Q: What surface of the target does this binder cover?

A: The target is a kringle domain of human hepatocyte growth factor. The binder, an antibody Fv, covers a patch made mostly of loops, where charged side chains mix with aromatic ones. All structures and outcomes here are computed predictions, not measurements.

Q: Here is the target: CIIGKGRSYKGTVSITKSGIKCQPWSSMIPHEHSFLPSSYRGKDLQENYCRNPRGEEGGPWCFTSNPEVRYEVCDIPQC

And the starting binder: VH: EVQLVQSGAEVKKPGESLKISCKGSGYIFTEYFIGWVRQMPGKGLEWMGIILPDISLIRYSPSFQGQVTISADKSITTAYLQWSSLKASDTAMYYCARLEDSPDLFGYDLWGQGTLVTVSS VL: DIVMTQTPLSSPVTLGQPASISCRSSQSLVQLNGKNFLSWLQQRPGQPPRLLIYEASNRFSGVPDRFSGSGAGTDFTLKISRVEAEDVGVYYCMQLRQYPYTFGGGTKVEIK

The predicted pose of the binder on its target:
Amino acid sequence: CIIGKGRSYKGTVSITKSGIKCQPWSSMIPHEHSFLPSSYRGKDLQENYCRNPRGEEGGPWCFTSNPEVRYEVCDIPQC
Amino acid sequence: EVQLVQSGAEVKKPGESLKISCKGSGYIFTEYFIGWVRQMPGKGLEWMGIILPDISLIRYSPSFQGQVTISADKSITTAYLQWSSLKASDTAMYYCARLEDSPDLFGYDLWGQGTLVTVSS
Amino acid sequence: DIVMTQTPLSSPVTLGQPASISCRSSQSLVQLNGKNFLSWLQQRPGQPPRLLIYEASNRFSGVPDRFSGSGAGTDFTLKISRVEAEDVGVYYCMQLRQYPYTFGGGTKVEIK
Repeated sequence: CIIGKGRSYKGTVSITKSGIKCQPWSSMIPHEHSFLPSSYRGKDLQENYCRNPRGEEGGPWCFTSNPEVRYEVCDIPQC
Repeated sequence: EVQLVQSGAEVKKPGESLKISCKGSGYIFTEYFIGWVRQMPGKGLEWMGIILPDISLIRYSPSFQGQVTISADKSITTAYLQWSSLKASDTAMYYCARLEDSPDLFGYDLWGQGTLVTVSS
Repeated sequence: DIVMTQTPLSSPVTLGQPASISCRSSQSLVQLNGKNFLSWLQQRPGQPPRLLIYEASNRFSGVPDRFSGSGAGTDFTLKISRVEAEDVGVYYCMQLRQYPYTFGGGTKVEIK
């Protein structure tokens, strides 16, 4: 579960709310991006887990494995 | 203050080399892409390419591939645009800009003041 | 490459009257989630460009609410509800859907 915008979420949900598998944060395929684990130390950008390192309004999200959907929020319940 | 500050205007001759700079301040430089844009006198905007300074990931517009070099030094929060041999047709204003790529905003949200490069034939 | 076509090339307007700028792309700028990767930029005389509208319809921070963006897919519009003297300049659409990113040819807004 998440508190607020989920900046502290460290769970293992790796699927978006529409069911798309998340792209790994360390990967640039299919989407090139600036959210690298090395740039966000302490934000737990591990594997392809949903995260919210900058507190985006929609809560935890990921880049998706679908090249036609760049990013999407994850469906993680509030605590 | 969040800003991109570019190096000053340049007057060059054809065949000379040049490296212009774009220094980011007031934000975490490695979290954003930096793009370069050319504006020839009296003309519109042209995207030249982009760099992610954290890992030096560079992409060029096909029109500029092999014509310029984009680079960065993240230790001094600076991106560069460089020519090995200038042509008169390189006379233009050159802008750097920061690309935000988050779910809340995807766009070039911060622009440098520009560097005027004049190459006299 | 995605070609961006703007109309009109020049838009002389009377102060306080509306202006409307059209941008058409050669390929769709929308992803399956409905996001449109189109920005509108303003370049005042002698100044760098600045972001006005991102993702087709979202006003950037500090941009007056007289600016609005609309459209989807391949057809987009920027509207200025009441043109002010400070709105003089050249407006560009820019697609961010795929590399190379490309601009429209620009629309000059001027007071007549």

How are residues labelled?

A: H: and L: mark the binder's heavy and light chains; target residues have no prefix. Numbering runs sequentially along each chain. Each mutant is built on and compared with the incumbent, the best design so far.

Q: H:Pro103, in CDR-H3, rests against Glu56, Trp61 and Tyr71. Should H:Pro103Ile bind worse than the incumbent?

A: Yes, it is predicted to bind far worse. The mutant cannot be placed reliably on the target, so there are no contacts to explain why.

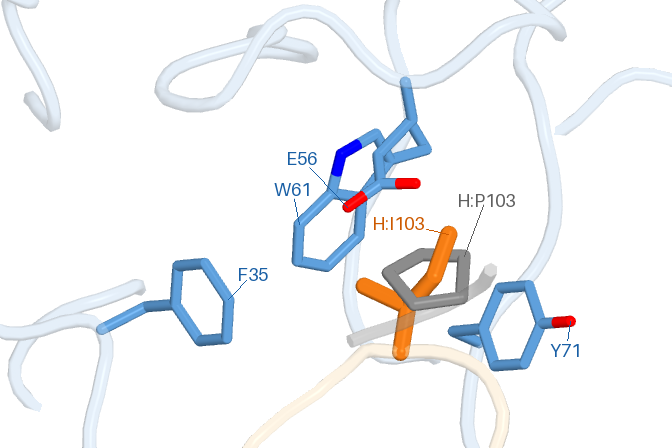
H:Pro103Ile, with the old side chain gray, the new one orange, and the target's Phe35, Glu56, Trp61 and Tyr71 blue. Here and below, any dashes link polar atoms that lie close in one sampled model; the text follows the consensus of the predictions, so the two can differ.

Q: L:Gln31, in CDR-L1, lies along Glu68, Val69 and Arg70 and hydrogen-bonds to Arg70's backbone. Is L:Gln31Trp predicted to bind more strongly?

A: No, it appears comparable. Tryptophan also reaches His31 and Pro67 but gives up the hydrogen bond, perhaps an even trade.

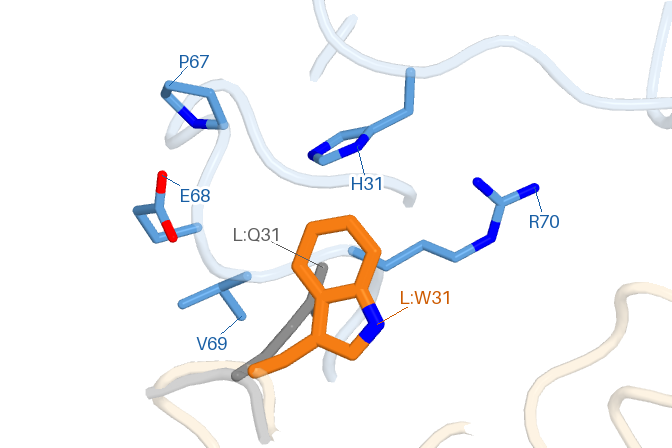
L:Gln31Trp beside His31 and Pro67 through Arg70.

Q: What does L:Gln31Val, at the same spot, do to the strength of the complex?

A: It weakens the modelled complex. The binder sits differently and valine makes no lasting contact, possibly because it is too short to reach that loop.

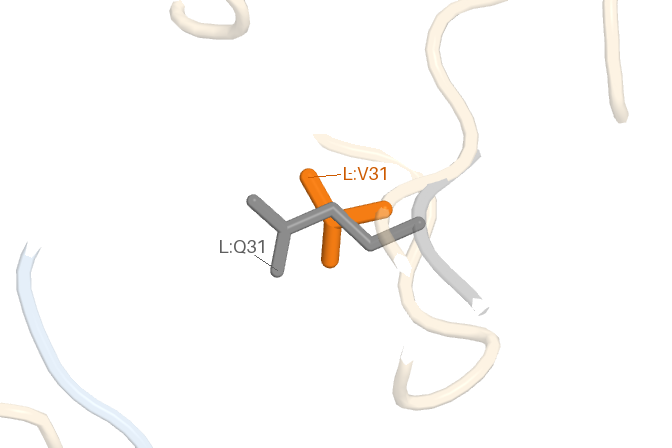
L:Gln31Val, with the old binder overlaid on the new pose and no target residue near enough to draw.

Q: L:Tyr99, in CDR-L3, hydrogen-bonds to Glu32. Is binding lost with L:Tyr99Lys?

A: No, predicted binding improves, and this becomes the incumbent. Lysine forms a salt bridge with Glu32, and its positive charge probably suits the carboxylate better than a neutral hydroxyl does.

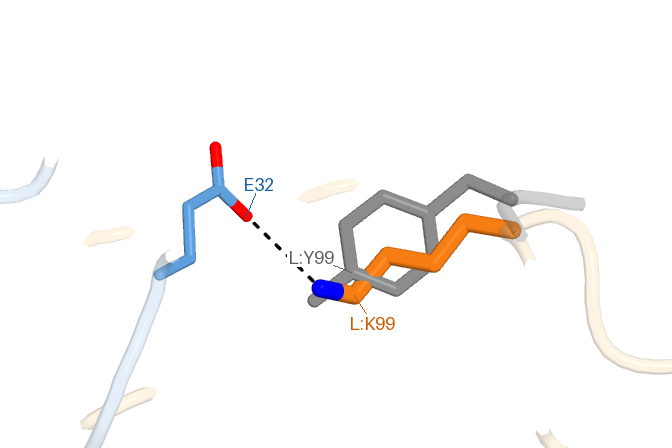
L:Tyr99Lys beside Glu32.

Q: H:Ser102 touches Phe35 and hydrogen-bonds to Glu56 and, through its own backbone, Tyr71. How does changing it along with the neighbouring proline, H:Ser102Tyr + H:Pro103Tyr, affect affinity?

A: Computed affinity decreases. H:Tyr102 gains a hydrogen bond to Asn52 but drops the one to Glu56, while H:Tyr103 leaves Glu56 and reaches Gly58 and Val73. Two large rings may fit poorly here, though their effects cannot be separated.

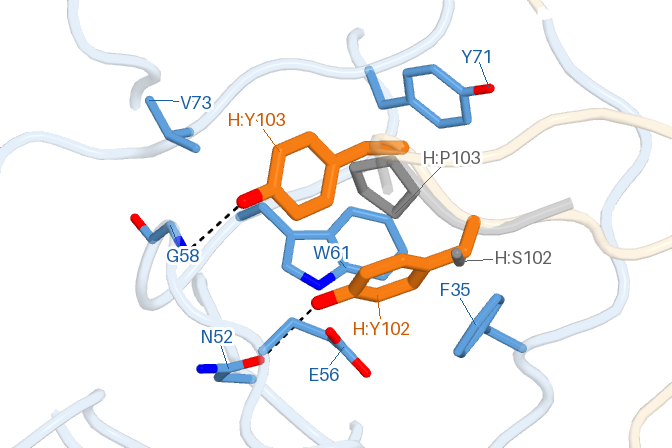
H:Ser102Tyr + H:Pro103Tyr among Phe35, Asn52, Glu56, Trp61 and Tyr71.

Q: How does H:Pro103Val, facing Glu56, Trp61 and Tyr71, alter the interaction?

A: The predicted interaction is greatly diminished. Valine touches the same three residues, but H:Ser102 loses Phe35 and H:Asp104 loses its hydrogen bond to Glu57's backbone. Proline's ring restricts the backbone, so it may hold its neighbours in place.

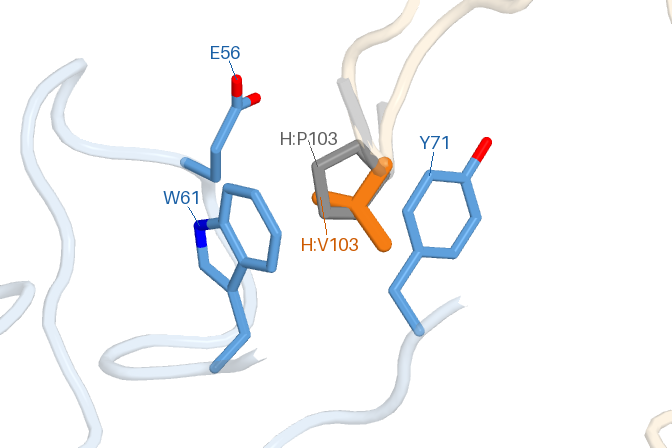
H:Pro103Val against Glu56, Trp61 and Tyr71.

Q: H:Phe33 touches His33 and Ser34, and H:Asp104 touches Glu56 and Glu57; H:Ser102 and L:Gln31 sit as before. Should H:Phe33Trp + H:Ser102Tyr + H:Asp104Ser + L:Gln31Asp bind worse than the incumbent?

A: Yes, it is expected to bind worse. H:Trp33 trades Ser34 for Glu32, H:Tyr102 reaches Arg54 and Trp61, and H:Ser104 hydrogen-bonds to Glu56. L:Asp31 only grazes its loop, which may again reflect short reach, but no edit is isolated.

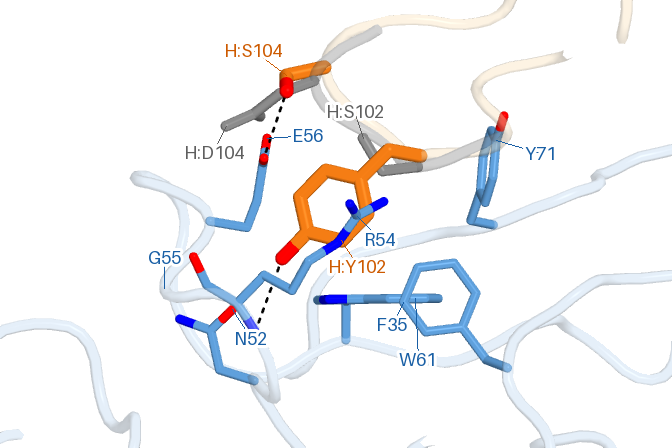
H:Ser102Tyr + H:Asp104Ser near Phe35, Arg54, Glu56, Trp61 and Tyr71.

Q: H:Tyr32 hydrogen-bonds to Arg54, H:Phe33 meets His33 and Ser34, H:Leu57 meets Met28 and Glu32, and L:Lys35 lies on Tyr71. Is H:Tyr32Trp + H:Phe33Tyr + H:Leu57Phe + L:Lys35Ile predicted to bind more strongly?

A: No, it appears to bind more weakly. All four keep their partners, and H:Tyr33 adds a hydrogen bond to His33's backbone. However, the bond to Arg54 disappears and H:Asp54 leaves Leu36. The contacts single out no cause.

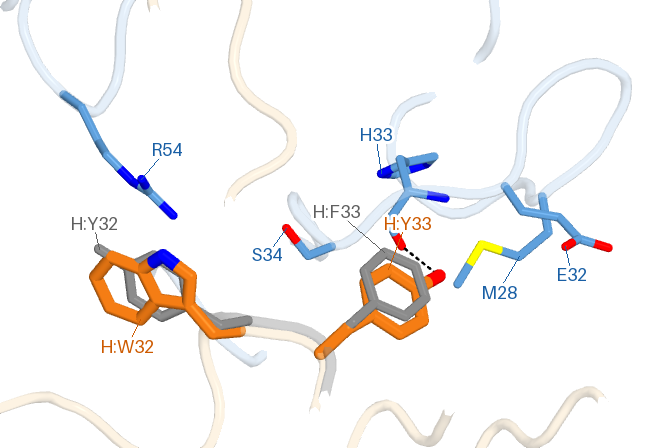
H:Tyr32Trp + H:Phe33Tyr near His33, Ser34 and Arg54.

Q: H:Glu31, in CDR-H1, touches Tyr40 and bonds through its backbone to Ser34, while H:Phe106 leans on Arg70. What does H:Glu31Gln + H:Phe106Tyr do to the complex?

A: It strengthens the modelled complex, and both edits carry forward. H:Gln31 keeps the old contacts and adds Ser39, hydrogen-bonding to its backbone; H:Tyr106 stays on Arg70. An amide can donate a hydrogen bond where a carboxylate cannot, which may help, though either edit could be responsible.

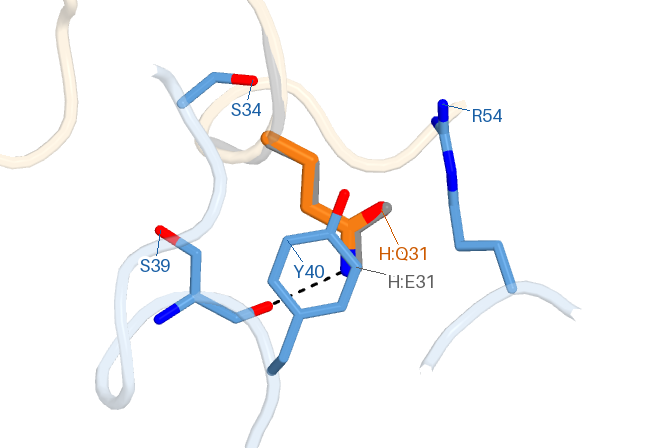
H:Glu31Gln with Ser34, Ser39, Tyr40 and Arg54.

Q: L:Asn33 touches Val69 and bonds to Tyr71's backbone, and L:Arg97 forms a salt bridge with Glu68. H:Pro103 and H:Tyr106 sit as described. Is binding lost with H:Pro103Leu + H:Tyr106Ser + L:Asn33Ile + L:Arg97Lys?

A: Yes, predicted binding declines sharply. H:Leu103 and L:Ile33 reach Glu72, but H:Ser106 and L:Lys97 disengage, and hydrogen bonds to Tyr71 and Glu57 vanish. Losing the proline plausibly contributes.

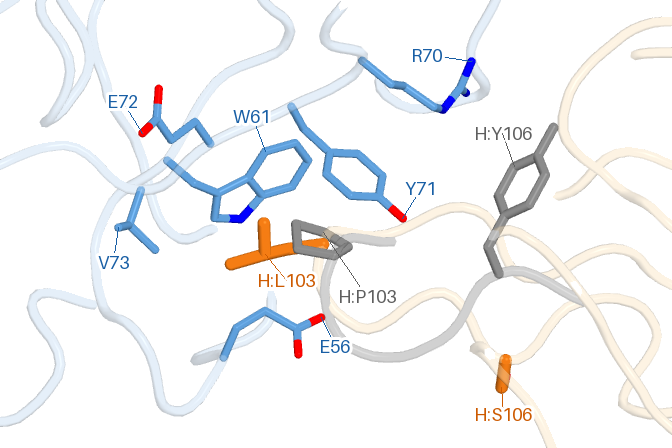
H:Pro103Leu + H:Tyr106Ser near Glu56, Trp61, Arg70 and Tyr71.

Q: L:Phe37 also leans on Arg70. How does replacing it and the proline on Trp61, in H:Pro103Tyr + L:Phe37Asp, affect affinity?

A: Computed affinity falls steeply. H:Tyr103 spreads onto Glu72 and Val73 but leaves Glu56, and L:Asp37 finds no stable partner despite Arg70's opposite charge. Both loop shape and aromatic packing may suffer.

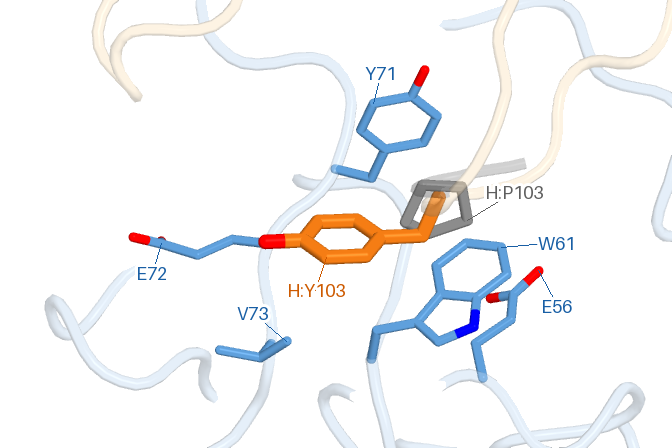
H:Pro103Tyr with Glu56, Trp61 and Tyr71 through Val73.

Q: L:Gln31 still lies along Glu68 through Arg70. How does L:Gln31Glu alter the interaction?

A: It leaves predicted binding about the same. Glutamate keeps glutamine's contacts, probably because it has the same reach, although three hydrogen bonds elsewhere drop out.

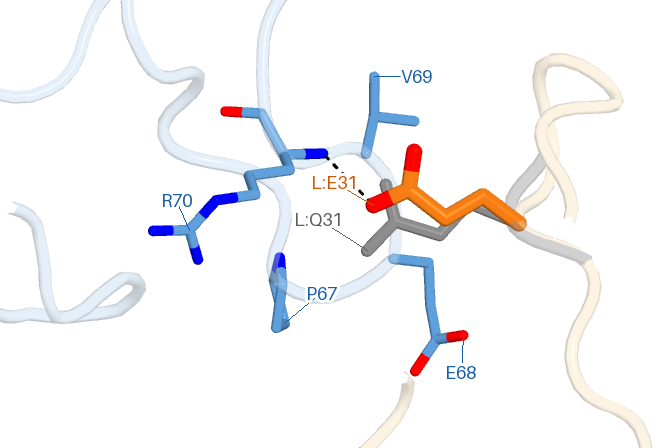
L:Gln31Glu along Pro67 through Arg70.

Q: Given L:Arg97's salt bridge with Glu68, should L:Arg97His bind worse than the incumbent?

A: No, it is expected to bind about as well. Histidine makes no consistent contact, and L:Gln31 loses its packing while L:Phe37 gains Tyr71. That salt bridge seems dispensable.

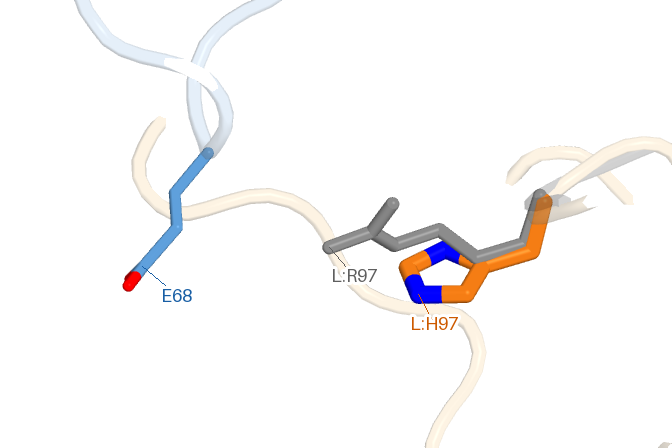
L:Arg97His near Glu68.

Q: H:Thr30's backbone bonds to Ser39. H:Asp54 touches Leu36 and bonds to Ser38 and Ser39. H:Glu100 pairs with Arg54 but lies near Glu56, and L:Gln31 is unchanged. Is H:Thr30Ile + H:Asp54Glu + H:Glu100Asp + L:Gln31Glu predicted to bind more strongly?

A: Yes, slightly, and it becomes the incumbent. H:Ile30 adds packing against Ser39, H:Glu54 loses its Ser39 bond, and L:Glu31 keeps Val69 and the bond to Arg70's backbone. The shorter H:Asp100 holds Arg54 without approaching Glu56, so reduced repulsion may contribute, though that edit is not isolated.

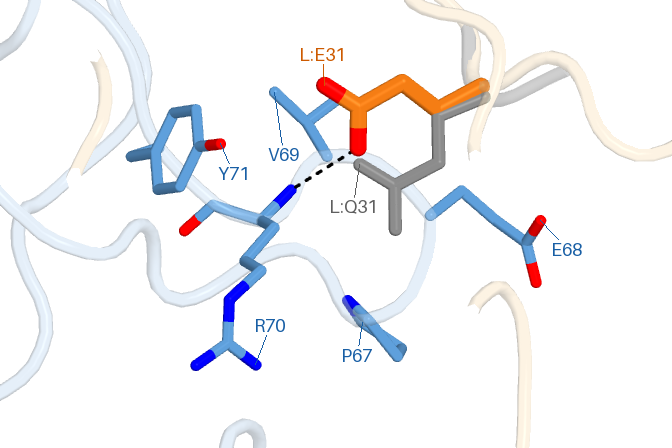
L:Gln31Glu beside Pro67 through Tyr71.

Q: H:Glu54, in CDR-H2, now touches Leu36 and bonds to Ser38. What does H:Glu54Ser do to the strength of the complex?

A: Nothing notable is predicted. Serine only brushes Leu36 and Ser39, suggesting that the glutamate's contacts add little.

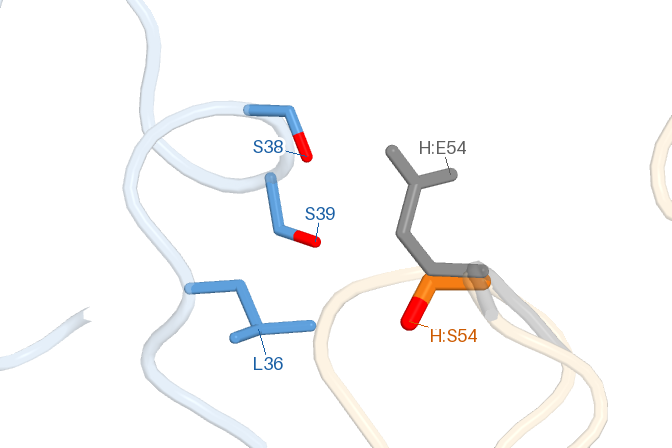
H:Glu54Ser near Leu36, Ser38 and Ser39.

Q: H:Ile55 touches Leu36, H:Ser102 touches Phe35, and L:Glu31 and L:Leu32 together cover Glu68 through Arg70. Is binding lost with H:Ile55Leu + H:Ser102Met + L:Glu31Trp + L:Leu32Thr?

A: No, modelled binding is preserved. H:Leu55 adds Met28, H:Met102 adds Arg54 and Glu56, L:Trp31 reaches His31 and Pro67, and L:Thr32 takes over the bond to Arg70's backbone. Lost bonds to the backbones of Glu57 and Tyr71 may offset these gains.

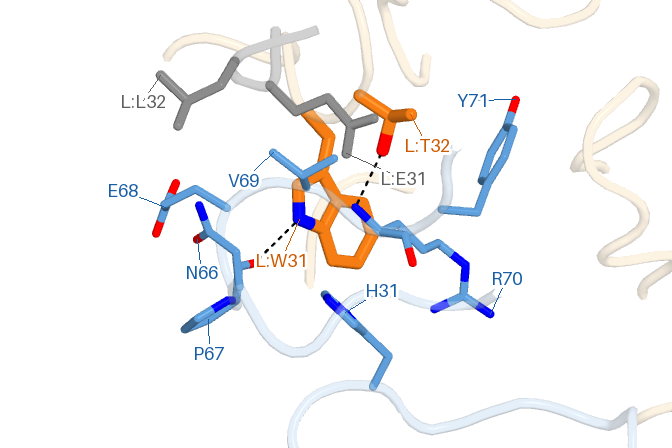
L:Glu31Trp + L:Leu32Thr beside His31 and Asn66 through Tyr71.

Q: How does H:Glu54Arg, reversing the charge next to Leu36 and Ser38, alter the interaction?

A: Its computed strength is essentially unaltered. Arginine keeps both contacts despite lying near the positive Arg41, so charge seems to matter little here.

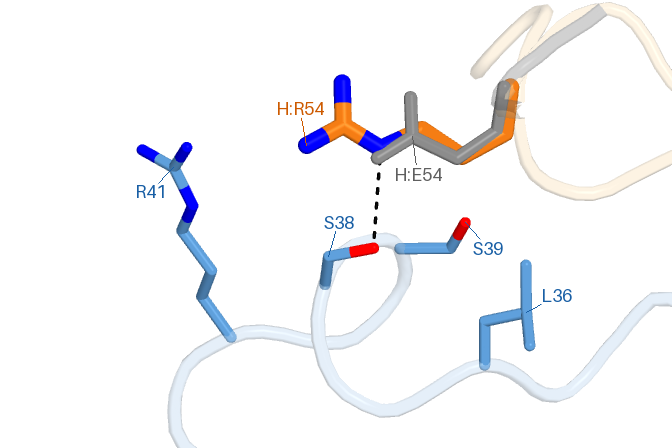
H:Glu54Arg with Leu36, Ser38, Ser39 and Arg41.

Q: H:Leu52 rests on Ser34. How does H:Leu52Tyr affect affinity?

A: There is no discernible effect on predicted affinity. Tyrosine adds Met28 and Leu36 and hydrogen-bonds to Ser39 and Ser34's backbone, while H:Glu54 leaves Leu36. The contacts do not explain why this brings no gain.

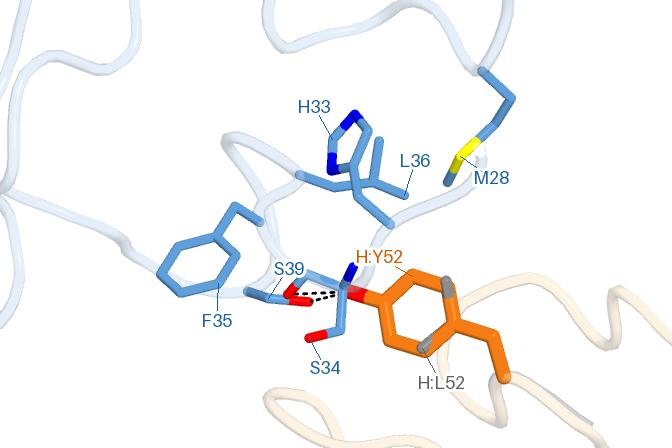
H:Leu52Tyr among Met28, Ser34, Leu36 and Ser39.

Q: Which design comes out best overall?

A: The one carrying H:Thr30Ile + H:Glu31Gln + H:Asp54Glu + H:Glu100Asp + H:Phe106Tyr + L:Gln31Glu + L:Tyr99Lys. It is predicted to bind far better than the starting binder, with a confidently modelled interface.

Its sequence is: VH: EVQLVQSGAEVKKPGESLKISCKGSGYIFIQYFIGWVRQMPGKGLEWMGIILPEISLIRYSPSFQGQVTISADKSITTAYLQWSSLKASDTAMYYCARLDDSPDLYGYDLWGQGTLVTVSS VL: DIVMTQTPLSSPVTLGQPASISCRSSQSLVELNGKNFLSWLQQRPGQPPRLLIYEASNRFSGVPDRFSGSGAGTDFTLKISRVEAEDVGVYYCMQLRQKPYTFGGGTKVEIK

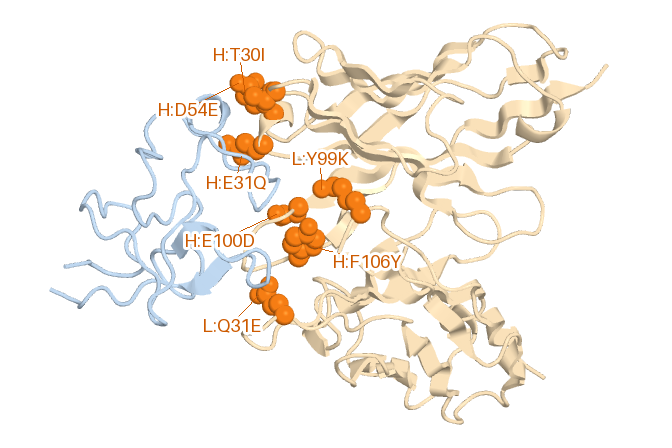
The whole final complex, with the target pale blue, the binder pale orange and side chains that differ from the start as orange spheres.

Q: What does this target want from a binder?

A: Above all, the predictions favor keeping H:Pro103 against Glu56, Trp61 and Tyr71, since every mutant replacing it fares worse. They also favor a positive side chain facing Glu32: L:Tyr99Lys is the only gain traced to a single edit.

The favored design also has short acids, H:Asp100 and H:Asp101, paired with Arg54 and Arg70, the aromatic H:Tyr106 and L:Phe37 on Arg70, and the amide of H:Gln31 at Ser39, though none is assessed alone. In place of L:Gln31, glutamate or tryptophan is tolerated, whereas short side chains look unfavorable. H:Glu54, H:Leu52 and L:Arg97 accept the replacements tried without predicted gain. Adding bulk simply to make more contacts is best avoided, because those contacts often bring no predicted benefit.